Side-chain changes in a minibinder for a NadR/Ttd14 AAA domain-containing protein

The target is a NadR/Ttd14 AAA domain-containing protein from Pseudomonadota: MKNYILTGAPGSGKTTLLESLKNLNFTIISEAATDIIAQEQAIGTPEPWTDPSFIDKIILLQQERHLLSAISGKSVQFFDRSPLCTYALALYLEYPPSRLLLTEIERIQQTQCYERNVFFIENLGFITKTDARQISFDESLKFEKIHRDVYQQFGFNCIPVPKAPVPNRINYIIERL

The starting binder is: MNLEGIPDEAIRASRAEHGAFYKRVLVEEGLLDPDVPDDEDYSPEFTRGFKEYLAALLRRLQQ

All structures and outcomes here are computed rather than measured, so they are predictions of binding.

What happens with Tyr53Asn, in the binder's third helix, where the tyrosine only grazes the target's Thr103? The modelled interaction gets much weaker, and the mutant cannot be placed reliably on the target. So slight a contact does not explain so large a loss.

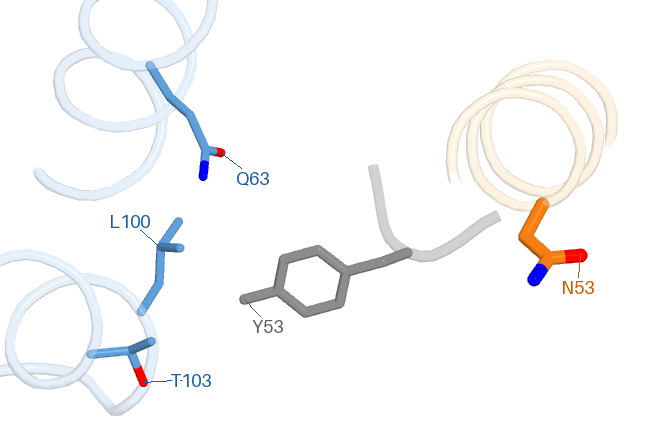
Tyr53Asn overlaid on the earlier pose, with the old side chain gray, the new one orange, and target residues Gln63, Leu100 and Thr103 blue. Each close-up shows one of several predicted models, with close polar atoms joined by dashes; the text counts only contacts that most of the models share.

Binder Phe21, in the first helix, rests against the target's Thr103, Glu106, Arg107 and Gln110. What does Phe21Asp do? It greatly weakens the predicted interaction, leaving no dependable pose. A small carboxylate probably cannot replace a ring lying along the carbon portions of these side chains. The starting design stands.

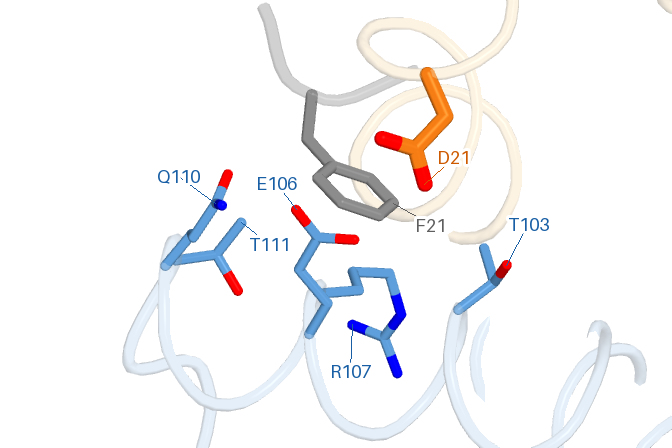
Phe21Asp overlaid on the earlier pose, with target Thr103, Glu106, Arg107, Gln110 and Thr111.

How about Ser14Tyr, at a first-helix serine that hardly reaches the target's Leu67 and Ala70? The modelled interaction gets stronger, making this the best design so far. The tyrosine packs against target His66 and Leu67 and hydrogen-bonds to Arg107, apparently filling space that serine left open. Binder Tyr22 also gains a hydrogen bond to target Glu104, while binder His18 loses those to target His66 and Thr111.

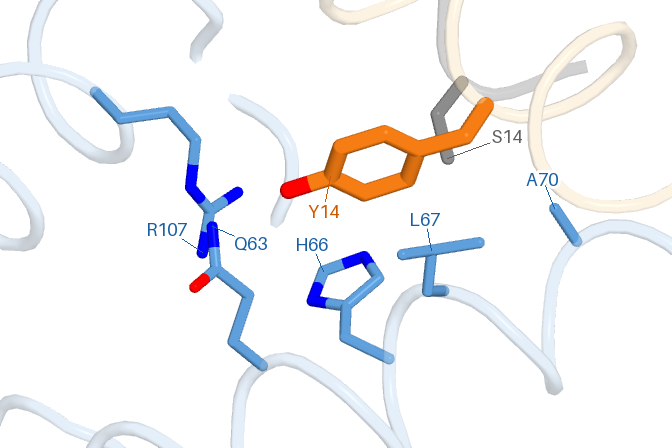
Ser14Tyr with target Gln63, His66, Leu67, Ala70 and Arg107.

With Ser14Tyr carried forward, what comes of Asn2Tyr+Ala10Phe? Asn2, in the binder's opening loop, makes a backbone hydrogen bond to target Glu64, and first-helix Ala10 touches target Ile71. The predicted interaction weakens. The backbone bond survives and the phenylalanine reaches target Leu68 as well as Ile71, so the contacts leave the loss unexplained.

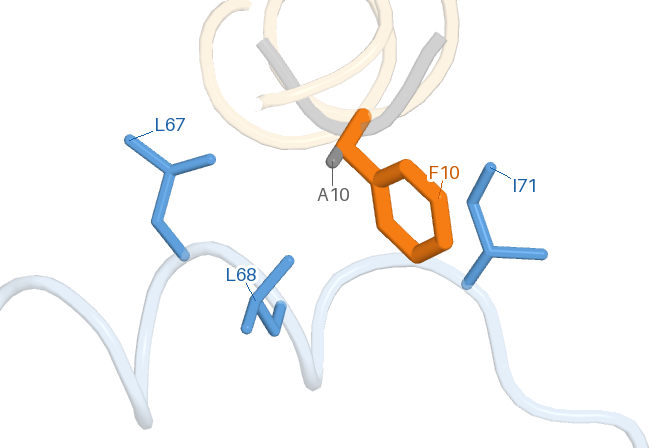
Ala10Phe with target Leu67, Leu68 and Ile71.

Binder Ile6, in that loop, lies against target Leu67, while third-helix Leu58 brushes target Leu60. Where does Ile6Val+Leu58His lead? To a much weaker modelled interaction. Both positions keep their contacts, but hydrogen bonds from binder Asn2 to target Glu64 and from binder Tyr22 to target Glu104 disappear. Less hydrophobic surface beside the target's leucines may be the cause, though neither change is isolated.

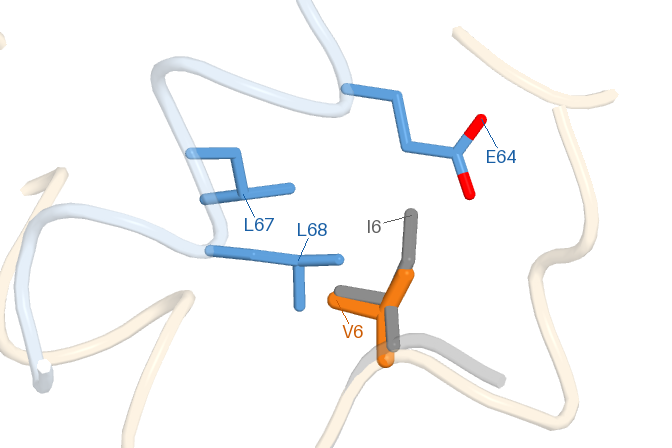
Ile6Val with target Glu64, Leu67 and Leu68.

Does Gln62Ala matter, at the end of the third helix, where the glutamine has no lasting target contact? The predicted interaction stays about the same, and the change is not kept. Alanine finds no partner either, which probably explains the indifference.

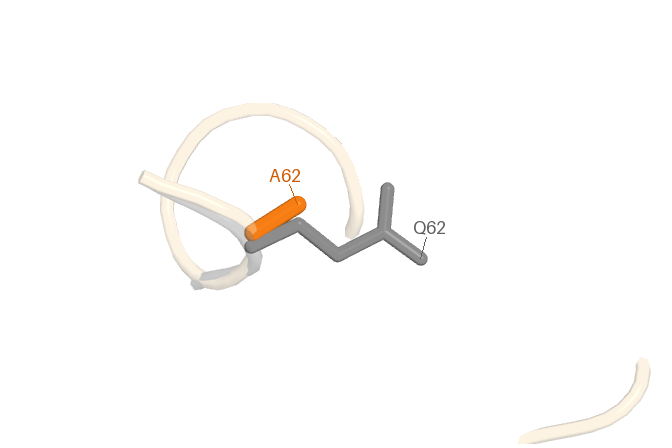
Gln62Ala, with no target residue near enough to draw.

What if Phe21Tyr adds a hydroxyl to the ring lying on the target's Thr103, Glu106, Arg107 and Gln110? The modelled interaction becomes far weaker. The ring keeps its neighbors and gains a hydrogen bond to the Thr103 backbone, but binder His18 stops packing against target Arg107, and binder Tyr22 loses its bond to target Glu104. Accommodating the hydroxyl may shift the helix.

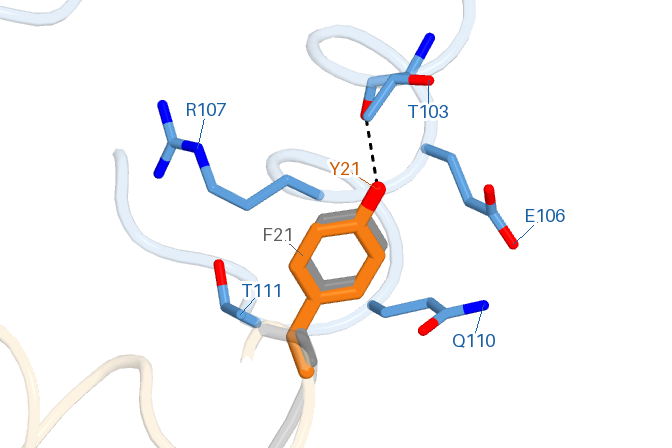
Phe21Tyr with target Thr103, Glu106, Arg107, Gln110 and Thr111.

Pro7, in the binder's opening loop, skims target Leu68 and Ile71, as binder Leu58 skims target Leu60. How does Pro7Trp+Leu58Ile fare? The predicted interaction is much weaker, with no trustworthy pose. Proline may help organize the start of the first helix, and beta-branched isoleucine suits helices less than leucine, so either change could contribute.

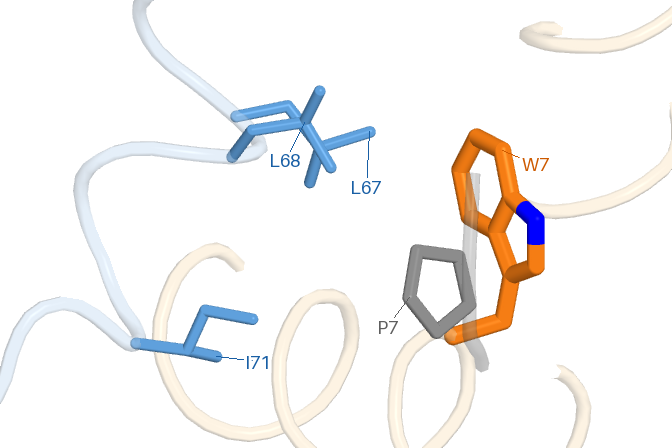
Pro7Trp with target Leu67, Leu68 and Ile71.

And Phe21Val+Leu58Trp, which shrinks the side chain on target Thr103, Glu106, Arg107 and Gln110 and enlarges the one near target Leu60? Here the modelled interaction gets weaker. Valine retains only Glu106 and Arg107, while tryptophan settles against target Lys57 and Leu60. Losing the phenylalanine's broad coverage plausibly outweighs the new packing, but the pair cannot establish that.

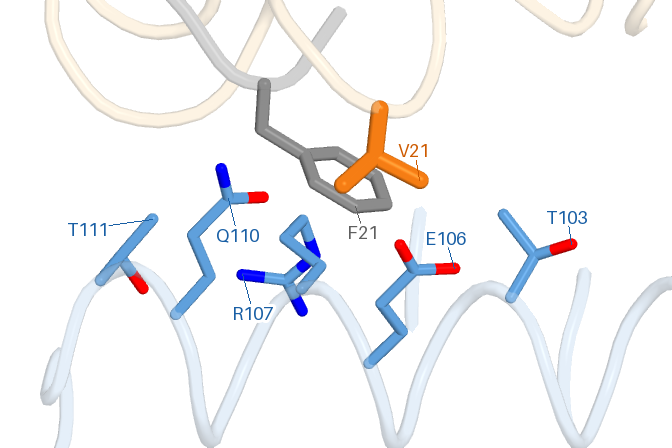
Phe21Val with target Thr103, Glu106, Arg107, Gln110 and Thr111.

What should we expect of Asn2Tyr+Glu9Leu, given the asparagine's backbone bond to target Glu64 and the first-helix glutamate's contact with target Ile71? The computed interaction weakens. Leucine keeps that contact, and tyrosine packs against target Leu60 and Glu64 and hydrogen-bonds to Gln63. Binder Met1, however, leaves Leu60 and Glu64, so the tyrosine may merely displace its neighbor here.

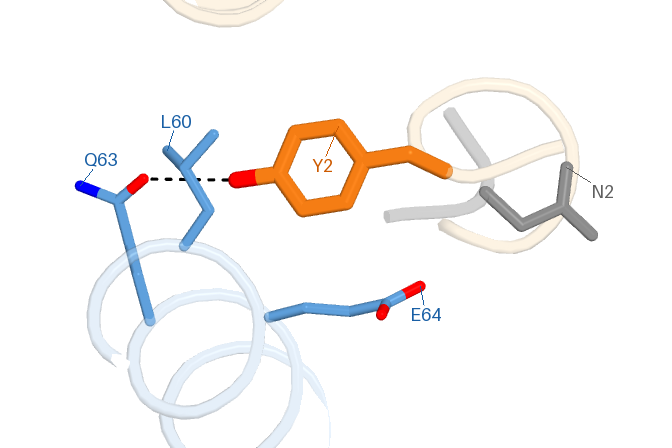
Asn2Tyr with target Leu60, Gln63 and Glu64.

In the binder's first helix, Ala10 meets target Ile71, and Tyr22 leans on target Arg107 while hydrogen-bonding to Gln63 and Glu104. What follows from Ala10Tyr+Tyr22Asp? A far weaker modelled interaction, without a reliable placement. Both mutants with a ring at position 10 lose ground, which could reflect crowding, but aspartate is also probably too short to do the work of Tyr22.

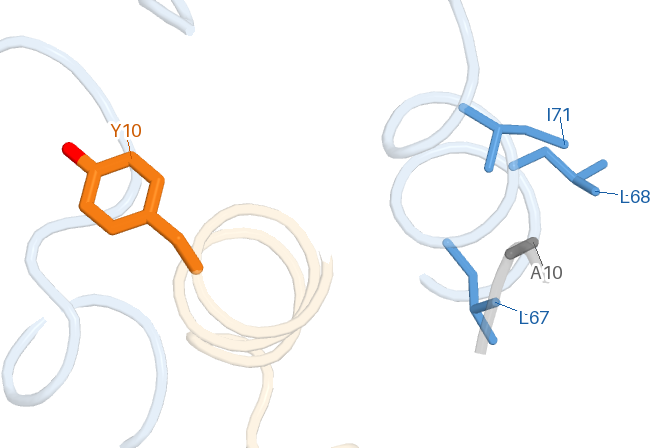
Ala10Tyr overlaid on the earlier pose, with target Leu67, Leu68 and Ile71.

His18Asn+Tyr22His alters that same tyrosine and a first-helix histidine that bonds to target Arg107 and packs against it and Cys113. Which way does this go? The predicted interaction gets weaker. Asparagine preserves the hydrogen bond but packs against target Thr111 instead. The new histidine touches Arg107 without bonding to target Gln63 or Glu104. Shorter reach at either position may be responsible.

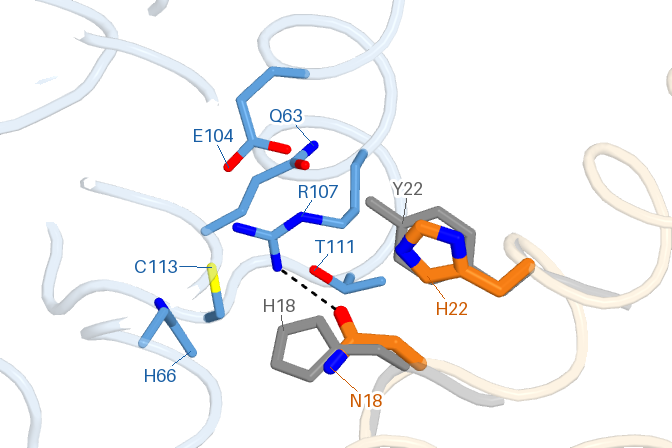
His18Asn+Tyr22His with target Gln63, His66, Glu104, Arg107, Thr111 and Cys113.

What about Pro37Ser+Tyr53Asn, changing a loop proline with no stable target contact and the tyrosine that now grazes target Leu100 and Thr103? The modelled interaction gets stronger, and both changes join Ser14Tyr in the best design so far. Neither new residue holds on to the target. Binder Met1, Pro7 and His18 gain packing against target Gln63, Ile71 and Thr111 respectively, while binder Met1, Asn2 and Tyr14 lose their holds on target Leu60, Glu64 and His66. Tyr53Asn alone was very harmful in the starting design, so its effect seems to depend on binder Ser37, Tyr14 or both, perhaps through how the helices settle.

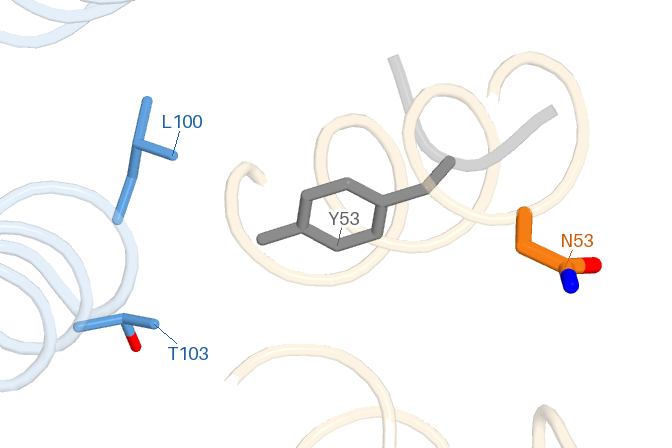
Tyr53Asn with target Leu100 and Thr103.

Binder Asn2 now only brushes target Glu64, and first-helix Arg12 has no regular partner on the target. Does Asn2Ser+Arg12Glu make a difference? The predicted interaction becomes much weaker. Neither new residue engages the target, though binder Leu58 loses its packing against target Leu60. Reversing a charge might disturb the binder's fold or electrostatics, but the contacts offer little explanation.

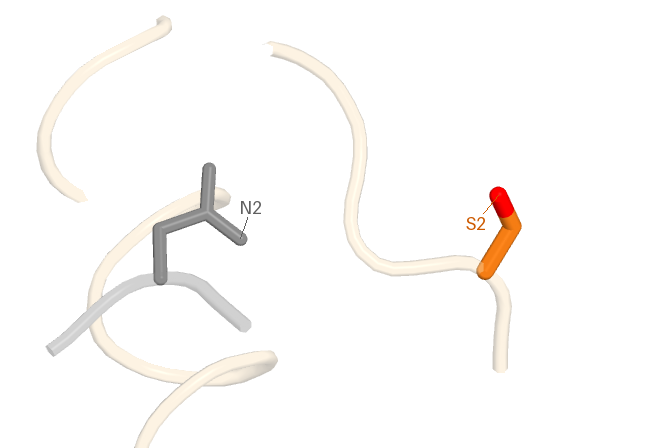
Asn2Ser with the old binder overlaid on the new pose and no target residue close enough to draw.

How does Arg60Trp do, at a third-helix arginine in light contact with target Arg99? The modelled interaction is essentially unchanged, so the change is left behind. Tryptophan lies against Arg99 and binder Tyr14 regains target His66, but this extra packing seems to add little.

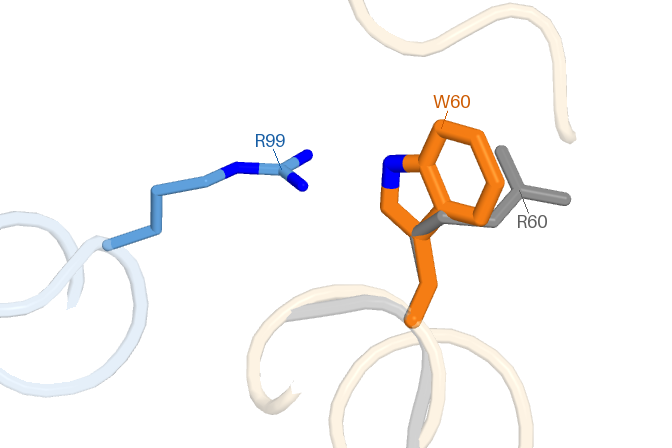
Arg60Trp with target Arg99.

What of Asn2Ser+Leu26Phe, pairing the asparagine near target Glu64 with a first-helix leucine that lacks a lasting target contact? The predicted interaction holds about level, and the mutant is set aside. Neither replacement makes a stable contact, and binder Met1 and Pro7 lose packing. Since serine is tolerated here, suspicion for the earlier loss falls on Arg12Glu, although that change is not tested alone.

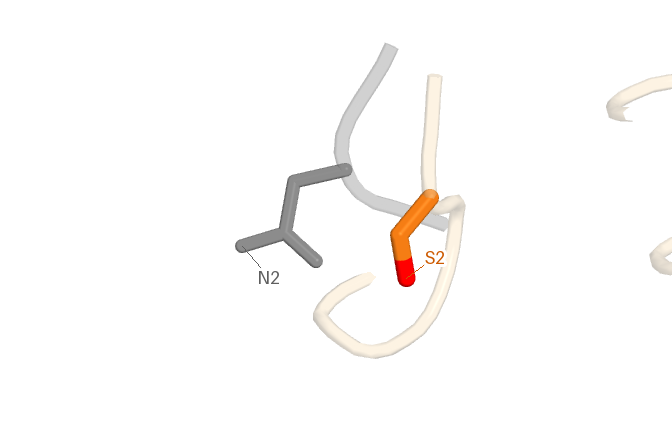
Asn2Ser, the old binder laid over the new pose, with no target residue in drawing range.

In the binder's first helix, Ile11 packs against target Leu67, and Glu17 skims target Thr111 and Cys113. What happens when Ile11Val+Glu17Asp shortens both? The modelled interaction hardly moves, and neither change is kept. Valine only grazes Leu67, aspartate grazes Thr111, and binder His18 loses packing against target Arg107. Binder Ile6 and Tyr14 may cover Leu67 well enough.

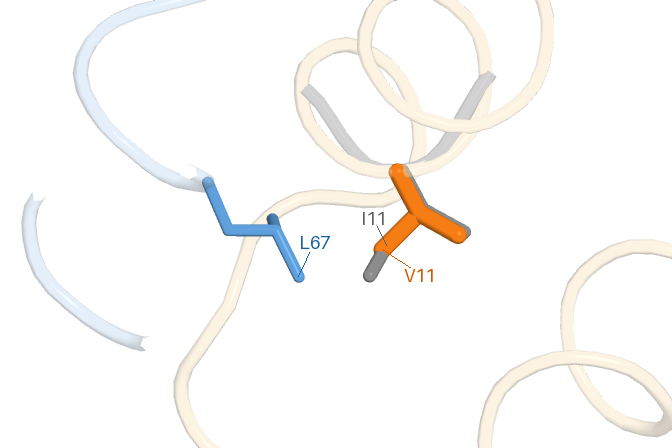
Ile11Val with target Leu67.

And Glu17Asp alone, at that glutamate on the edge of target Thr111 and Cys113? Again the predicted interaction is about the same, and the change is dropped. Aspartate brushes Thr111, and binder His18 loses the same packing, which suggests the previous pair was not hiding large opposing effects.

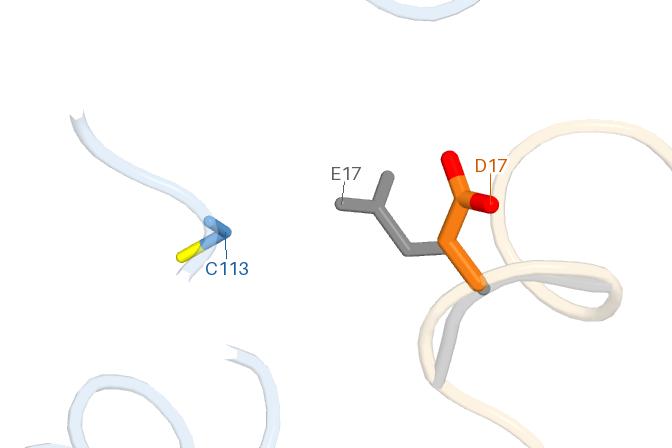
Glu17Asp with target Cys113.

The best design overall is Ser14Tyr+Pro37Ser+Tyr53Asn, with a confidently predicted interface and a modelled interaction far stronger than at the start: MNLEGIPDEAIRAYRAEHGAFYKRVLVEEGLLDPDVSDDEDYSPEFTRGFKENLAALLRRLQQ

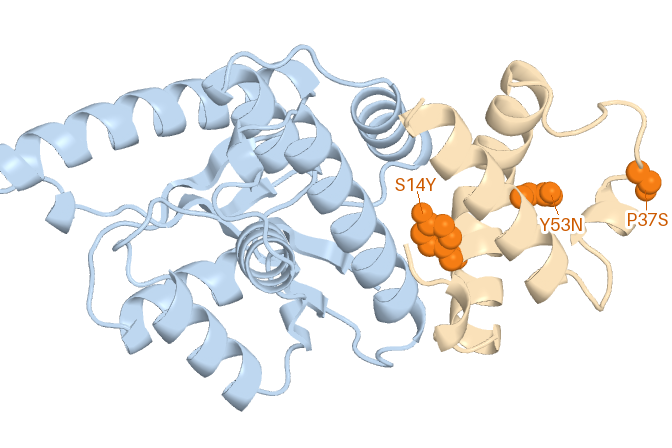
The final complex, with the target pale blue, the binder pale orange and the side chains that differ from the start as orange spheres.

So what does this target want from a binder? The predictions favor covering its hydrophobic Leu67, Leu68 and Ile71 with mostly nonpolar side chains at binder positions 6, 7, 10 and 11, along with tyrosine at 14, the only change that helps on its own. Around target Arg107 they favor phenylalanine at binder position 21, flanked by His18 and Tyr22. In the final model, binder Arg24 and Glu29 form salt bridges with target Glu106 and Arg99, and binder Leu58 and Leu61 cover target Leu60 and Leu100, though of these only position 58 is varied.

The predictions argue against aspartate or tyrosine at binder position 21. Less certainly, because the changes come in pairs, they disfavor valine there, aromatic rings at 2, 7 and 10, shorter side chains at 6, 18 and 22, glutamate at 12 and replacements for Leu58. Asparagine at 53 is favored only in the company of Ser37 and Tyr14, and added contacts alone are no assurance of a stronger modelled interaction.